Mutational analysis of a minibinder against peptidoglycan-associated lipoprotein

The target, peptidoglycan-associated lipoprotein from Alphaproteobacteria, has the sequence: MATPNLYSPPQFASGPSQVGLRSDVGDRIFFTTDSATLDPRGAGVVDQLAAWMRQYPSTTLRIEGHADERGTRDYNIALGDQRATAIRNRLLQLGIASERLSTVSYGKERPVASGSTPTVWAQNRRAVFVVL

The starting design, a 72-residue minibinder, has the sequence: MTEEQYEKYRRLFAEAVKVKRNDGSEAEADELERKLRELRAAFPGDAEAERRIKNMRKVIEEIRERNRRAAQ

Computed backbone of the complex, before any changes:
């Protein structure tokens, strides 16, 4: 039995969870070497992330910055921090309250892939969104 | 850019981000800008060097923006 519904349906259907975020938006973006700049694809993901957070207003997000193995630990901590900060800044510009956002950098200490190849490095140059 | 120049860039970039994370002052931002000008004077004028300079200036501007907001 169908009842007419005058509400606009929610834009996202998977719920206010990590699994829901990954399904509706994605849970990470990637960067080029030595860069914390959001390219158009990454910026688009962050725009969808902002919309998702507006639909689920009780959610808070930790943004985790990462780097590949090359360079010093201090440099890669700084690079990861800038990557996470770039995402935070865009979310703020899109209207997400600052108290819903936090950043952390793991530098090169938490690789998703091991090895010293361009393919492995590309996987590690990332920021990850964690629903708290 | 030589390996030595690249290491100086990386050290200054790491310093700039630490200053930002520690709620750095305008005086600290001014000092970073001075160091960046010195580093840039030694850089070649190619696109890679200019991209790295731009990344550094972005960090310094973030420090200054935070200070402007704190003064309100």
């Amino acid at each position: 039995m169908a009842t007419p519904n005058l509400y606009s349906p929610p834009q996202f259907a998977s719920g206010p969870s990590q699994v829901g975020l990954r399904s509706d938006v994605g849970d990470r973006i990637f960067f080029t070497t030595d860069s914390a700049t959001l390219d158009p694809r990454g910026a688009g993901v962050v725009d969808q992330l902002a919309a998702w957070m507006r639909q689920y207003p009780s959610t808070t997000l930790r943004i985790e910055g990462h780097a590949d193995e090359r360079g010093t630990r201090d440099y890669n901590i700084a690079l990861g921090d800038q990557r996470a900060t770039a995402i935070r800044n865009r979310l703020l510009q899109l209207g997400i309250a600052s108290e819903r956002l936090s950043t952390v950098s793991y530098g090169k200490e938490r690789p998703v892939a091991s090895g010293s190849t361009p393919t492995v490095w590309a996987q590690n140059r990332r920021a990850v969104f964690v629903v708290l | 850019m030589t390996e030595e120049q690249y290491e100086k860039y990386r050290r200054l970039f790491a310093e700039a981000v630490k200053v930002k994370r520690n709620d750095g002052s305008e005086a600290e931002a001014d000092e970073l800008e001075r160091k960046l000008r010195e580093l840039r004077a030694a850089f070649p004028g190619d696109a890679e060097a200019e991209r790295r300079i731009k990344n550094m200036r972005k960090v310094i501007e973030e420090i200054r923006e935070r200070n402007r907001r704190a003064a309100q």

The site on the target combines a helical surface (D74, Y75, A78, L79, D81, Q82, T85 and N89) with loop residues T32 to T37, R70 and G71. The binder faces it with helices 1 and 3. Each trial mutates the running best, initially the starting design, and is compared with it. All structures and outcomes here are computed, not measured.

1. R10L with V59I gives a poorer predicted binder. In the starting design, R10 of helix 1 lies against target Y75, and V59 of helix 3 against target Q82. Leucine removes a charge and isoleucine adds bulk, but the variant has no reliable modelled pose, and neither mutation can be singled out.

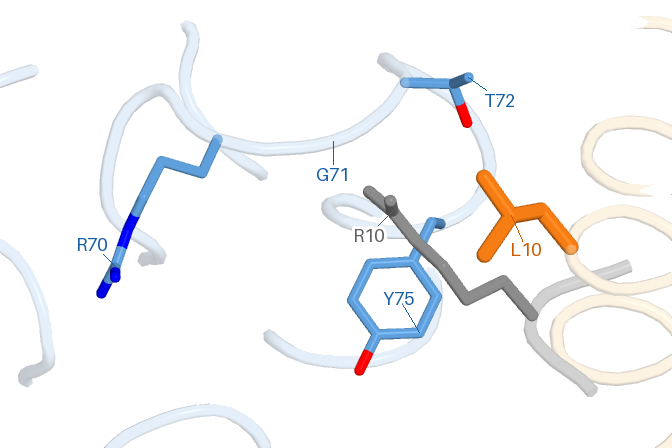
R10L near target R70, G71, T72 and Y75, with the old side chain in gray, the new in orange and target residues in blue. Only one of the repeated predictions is pictured each time, with dashes for its possible hydrogen bonds; the discussion ignores those that don't recur across predictions.

2. E33Q is predicted to be neutral. This position in binder helix 2 makes no persistent target contact as glutamate or glutamine, which probably explains why its charge matters little. The starting design remains the running best.

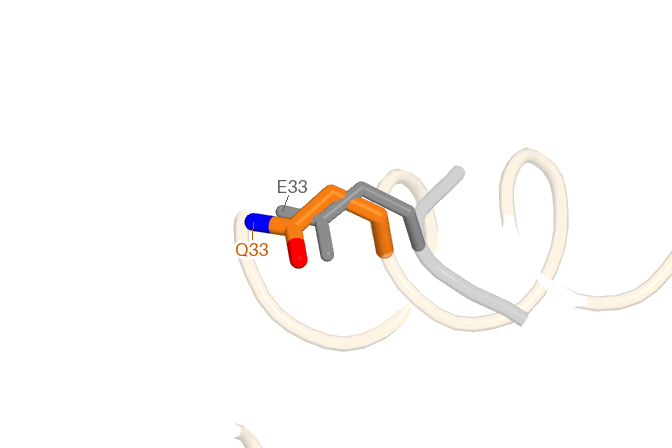
Binder mutation E33Q, with no target residue close enough to be drawn.

3. With R10W and R21K, predicted binding is weaker. Both lie in helix 1, where R10 rests on target Y75 and R21 only grazes target D81. The variant cannot be placed with confidence. Lysine preserves the charge at 21, so the bulky, uncharged indole at 10 is the likelier cause.

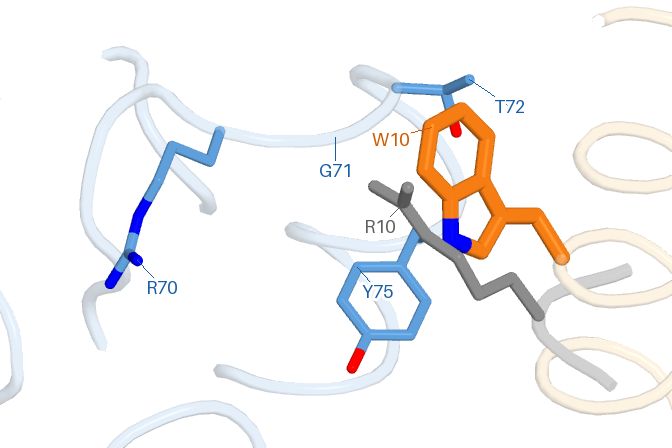
R10W near target R70, G71, T72 and Y75.

4. Under F13M and V59S, the modelled interface deteriorates. F13 in helix 1 covers target Y75, A78 and Q82, and V59 also meets Q82. Exchanging a ring for a flexible chain and valine for a small polar residue could loosen both contacts, although no dependable pose emerges to show this.

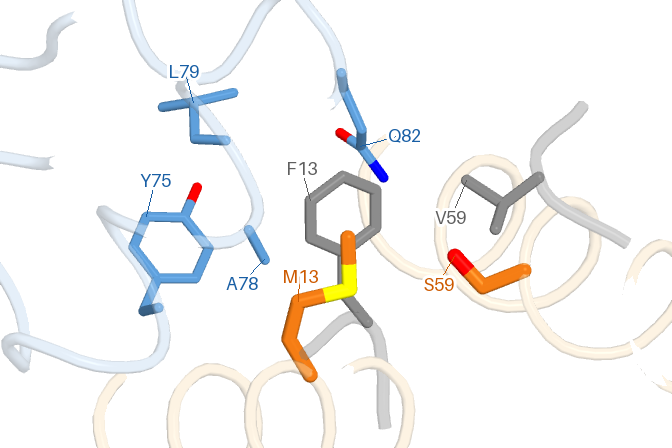
F13M and V59S beside target Y75, A78, L79 and Q82.

5. V59S paired with E62Q is predicted to be deleterious. Beforehand, V59 packs against target Q82, while E62, a turn further along helix 3, hydrogen-bonds to target Q82 and N89. The new pose is uncertain. Glutamine can still form hydrogen bonds, so lost nonpolar packing at 59 is a plausible, unproven cause.

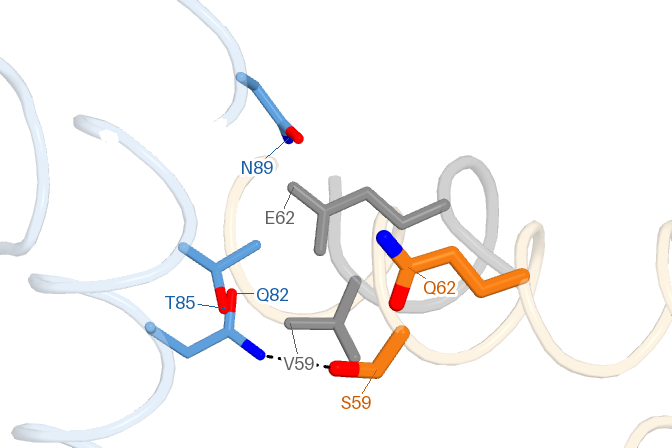
V59S and E62Q beside target Q82, T85 and N89.

6. K20R with R51K yields a far better predicted binder. In helix 1, R20 keeps the lysine's salt bridge to target D81 and hydrogen bonds to Q82 and T85, and adds packing against T85. Position 51 in helix 3 has no lasting target contact before or after. Elsewhere, binder R52 gains packing on target D34, and binder V17 loses it on target Q82. The broad guanidinium group at 20 probably suits this polar patch, though the mutations are not tested separately. Both enter the running best.

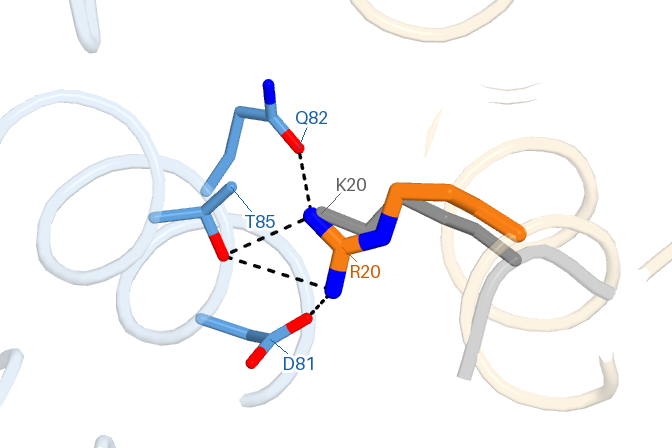
K20R beside target D81, Q82 and T85.

7. R10Q and N55Y make predicted binding much weaker. In the running best, R10 now forms a salt bridge with target D34 as well as lying on Y75, while N55 in helix 3 brushes target D34, S35 and A36. Glutamine cannot supply the charge, and tyrosine may crowd the loop. With no credible pose, these explanations cannot be separated.

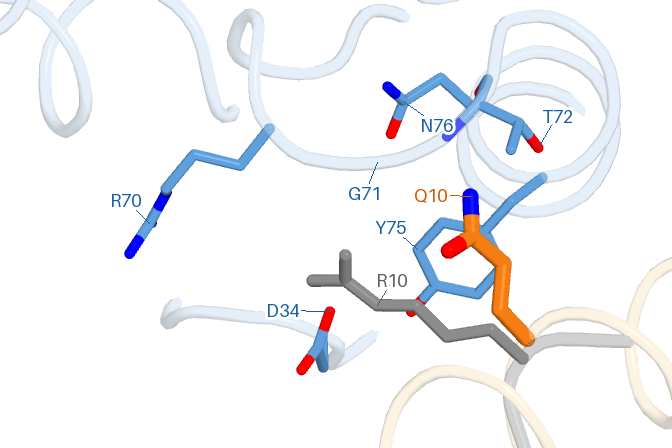
R10Q near target D34, R70, G71, T72, Y75 and N76, with the variant laid onto the earlier design's pose.

8. Y6R improves the modelled interface. The tyrosine in helix 1 hydrogen-bonds to and packs against target D34, whereas the arginine makes only glancing contact with it. Direct contacts therefore do not explain the gain, though extra positive charge near an aspartate may help. Y6R is carried forward.

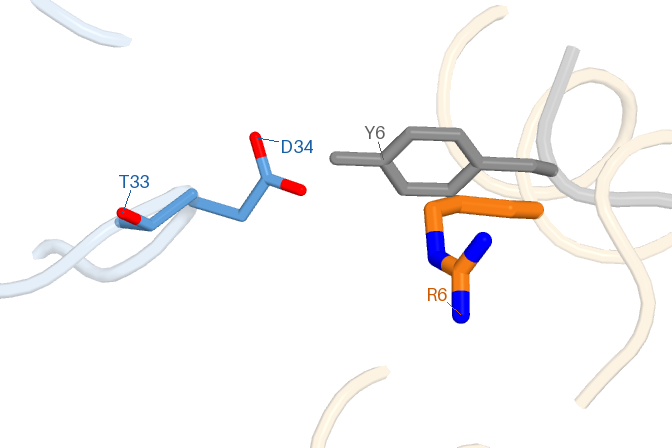
Y6R near target T33 and D34.

9. R21K leaves predicted binding essentially unchanged. R21 now packs against target D81, and lysine retains this contact while adding a salt bridge. Either long, basic side chain appears adequate, which suggests that R10W was the more damaging mutation in trial 3. The running best keeps R21.

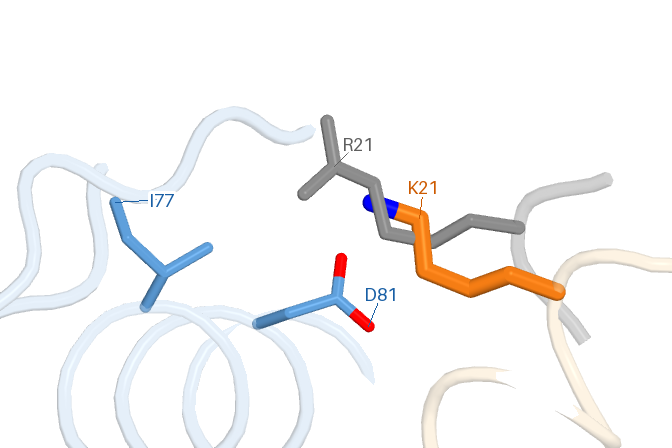
R21K beside target I77 and D81.

10. R10Y is predicted to be deleterious. Tyrosine packs against target Y75 and G71 but gives up the salt bridge to D34. Binder Y9 and V17 gain packing on target Y75 and Q82 respectively, while binder E48 comes close to the like-charged D34. The added packing apparently fails to compensate for the poorer electrostatics, and R10 stays.

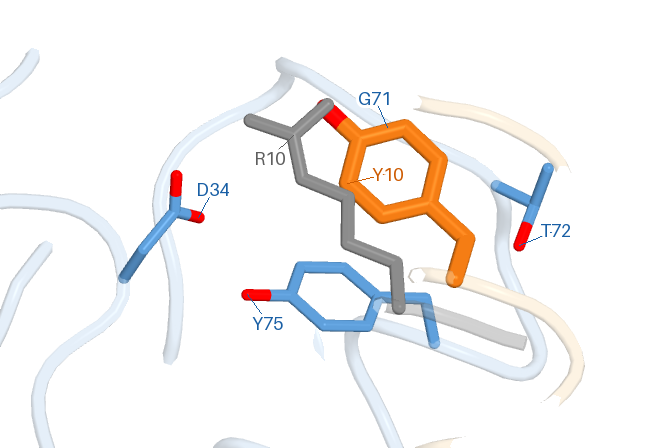
R10Y among target D34, G71, T72 and Y75.

11. With F13I, the modelled interface deteriorates sharply. F13 spans target Y75, A78, L79 and Q82 in the running best, and the isoleucine variant has no trustworthy pose. Because this mutation stands alone, it suggests that hydrophobicity is insufficient here and that the patch needs the reach and flat face of the phenyl ring.

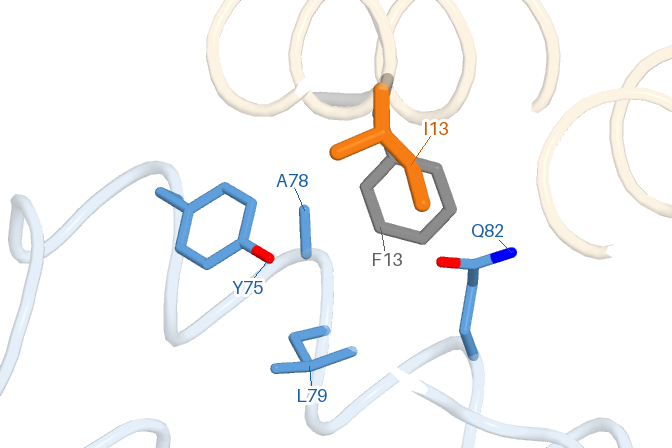
F13I beside target Y75, A78, L79 and Q82.

12. F13L with R20K produces a much poorer predicted binder, whose pose is unresolved. Leucine offers less surface to the patch around target Y75 and A78. Lysine restores the residue that bonded to target D81, Q82 and T85 without packing on T85. Both mutations may contribute.

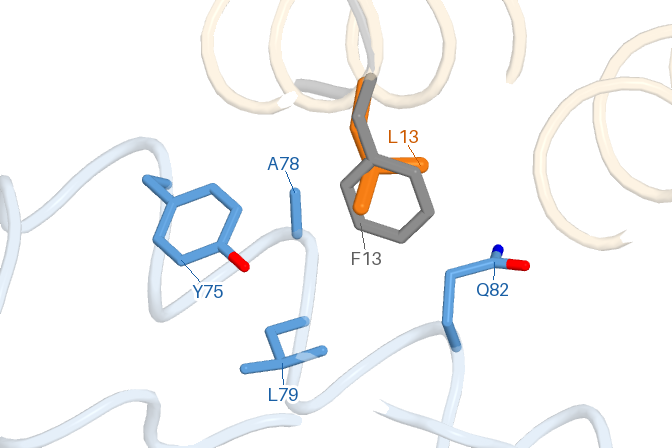
F13L beside target Y75, A78, L79 and Q82.

13. R10F and F13H are together predicted to be strongly deleterious. Phenylalanine at 10 cannot maintain the salt bridge to target D34, and histidine at 13 brings a smaller, polar ring to target Y75, A78, L79 and Q82. The variant is not confidently placed, but the result suggests that aromatic character alone is not enough.

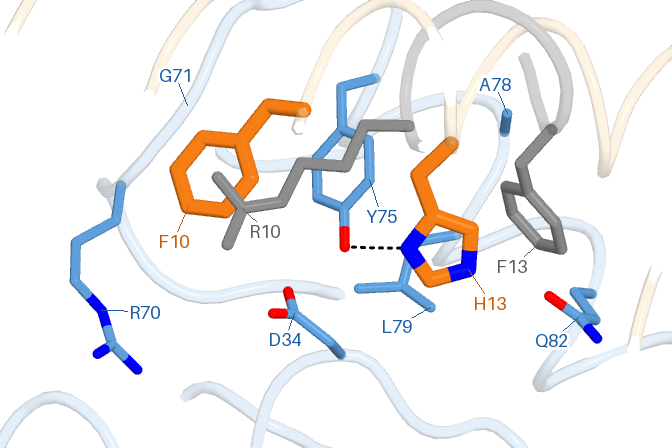
R10F and F13H near target D34, R70, G71, Y75, A78, L79 and Q82.

14. For R10Y with N55Q, predicted binding is far weaker. The charge pairing of R10 with target D34 is again removed, and N55, which lightly touches target D34 and T37, is lengthened. R10Y alone retained a pose and this pair does not, so glutamine may fit poorly against the loop.

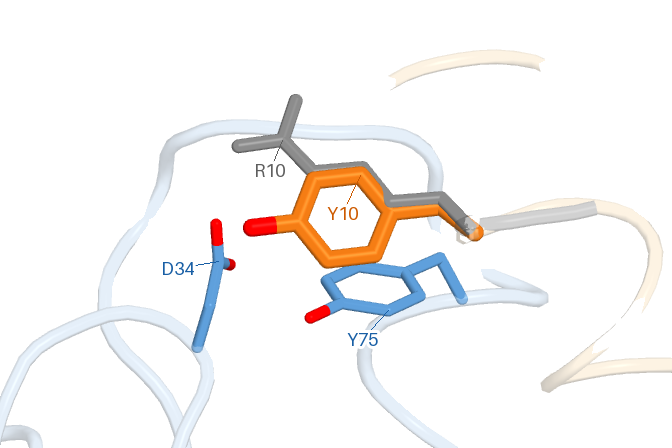
R10Y near target D34 and Y75, with the variant laid onto the earlier design's pose.

15. R52H is predicted to be beneficial. In helix 3, histidine keeps the arginine's packing against target D34 but loses its salt bridge. Binder K51 gains a hydrogen bond to the backbone of target T33, while binder E48 approaches D34, a potentially repulsive pairing. These mixed changes do not clearly explain the gain, although a compact side chain may let the helix settle against the loop. H52 joins the running best.

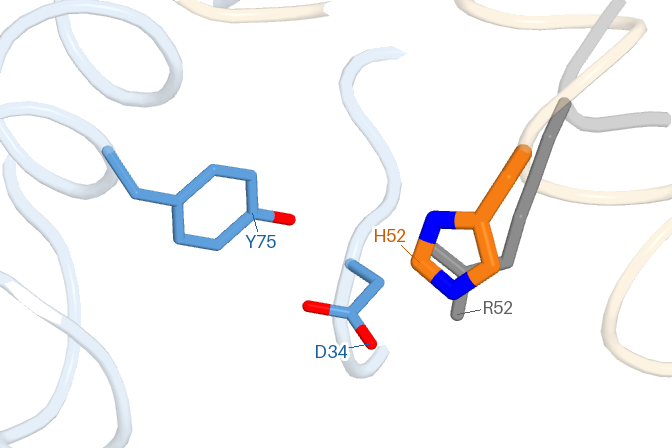
R52H near target D34 and Y75.

16. F13I with R21H gives a far poorer predicted binder, with no reliable pose. The ring covering target Y75, A78, L79 and Q82 is removed, and the residue resting on target D81 becomes shorter and largely uncharged. F13I alone caused a large loss in trial 11, so little can be inferred about H21.

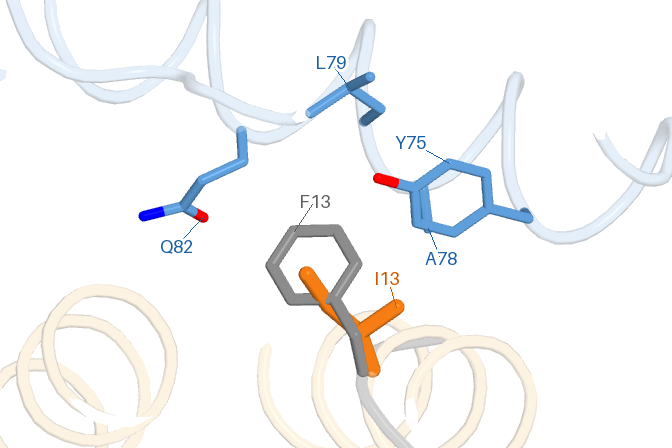
F13I beside target Y75, A78, L79 and Q82, with the variant laid onto the earlier design's pose.

17. V59T weakens predicted binding. Threonine replaces the valine's packing against target Q82 with a hydrogen bond, and binder N55 gains one to the backbone of target A36. However, binder R20 loses its hydrogen bond to Q82, and binder R21 its packing on target D81. The new hydroxyl may disturb the arrangement around Q82, and valine is retained.

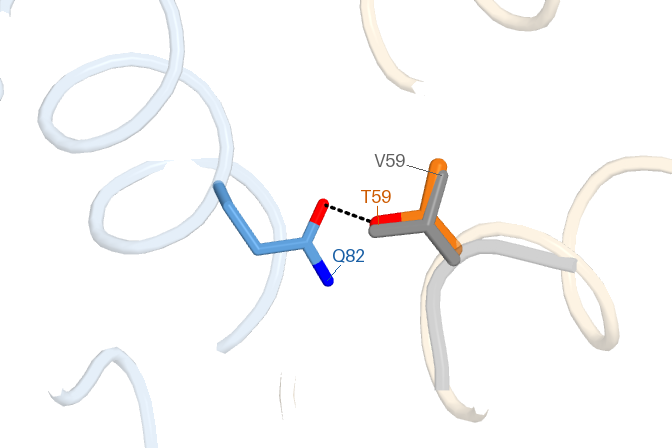
V59T beside target Q82.

18. With K58A and E62Q, both in helix 3, the modelled interface improves. Position 58 only skims target Q82 as either residue, and Q62 keeps the hydrogen bond to Q82 but not the one to N89. Binder K54 gains packing on target T37, and binder N55 a hydrogen bond to the backbone of target A36. A closer fit to the loop may explain the gain, though neither mutation can be credited alone. Both are retained, and the tolerance of Q62 here points toward V59S as the liability in trial 5.

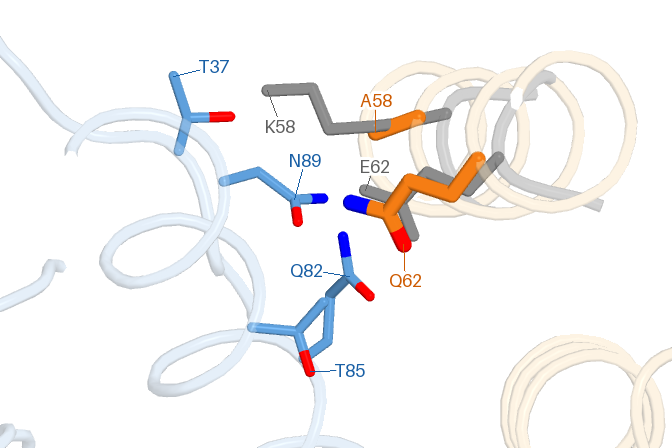
K58A and E62Q near target T37, Q82, T85 and N89.

The overall best design carries Y6R, K20R, R51K, R52H, K58A and E62Q. It is a far better predicted binder than the starting design, and its interface is modelled with confidence. Its sequence is: MTEEQREKYRRLFAEAVKVRRNDGSEAEADELERKLRELRAAFPGDAEAEKHIKNMRAVIEQIRERNRRAAQ

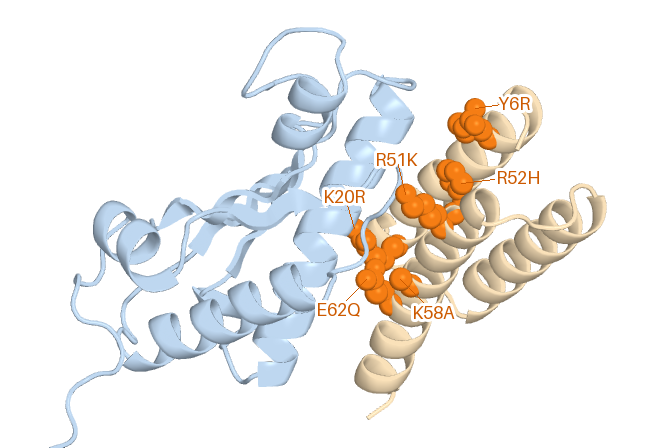
The final complex, with the target in pale blue, the binder in pale orange and side chains that differ from the start as orange spheres.

Against this target, the predictions favor a nonpolar center flanked by basic residues on binder helix 1. Phenylalanine at 13 covers target Y75, A78, L79 and Q82, with V17 beside it on A78 and D81. Arginine at 10 links target D34 and Y75, K18 pairs with target D74, and arginine at 20 engages target D81, Q82 and T85. Position 21 accepts arginine or lysine against D81, and arginine is preferred to tyrosine at 6.

On helix 3, the predictions favor valine at 59 and a hydrogen-bonding residue at 62 against target Q82, with glutamine at 62 and alanine at 58 supported only as a pair. Histidine is preferred to arginine at 52, beside target D34, while K51 and N55 bond to the target loop's backbone and K54 rests on T37. The changes to avoid are replacing F13, removing the charge at 10, placing a hydroxyl at 59 and, less certainly, enlarging N55. An additional contact is not in itself a predicted gain, particularly when it comes at the cost of existing ones around target D34 or Q82.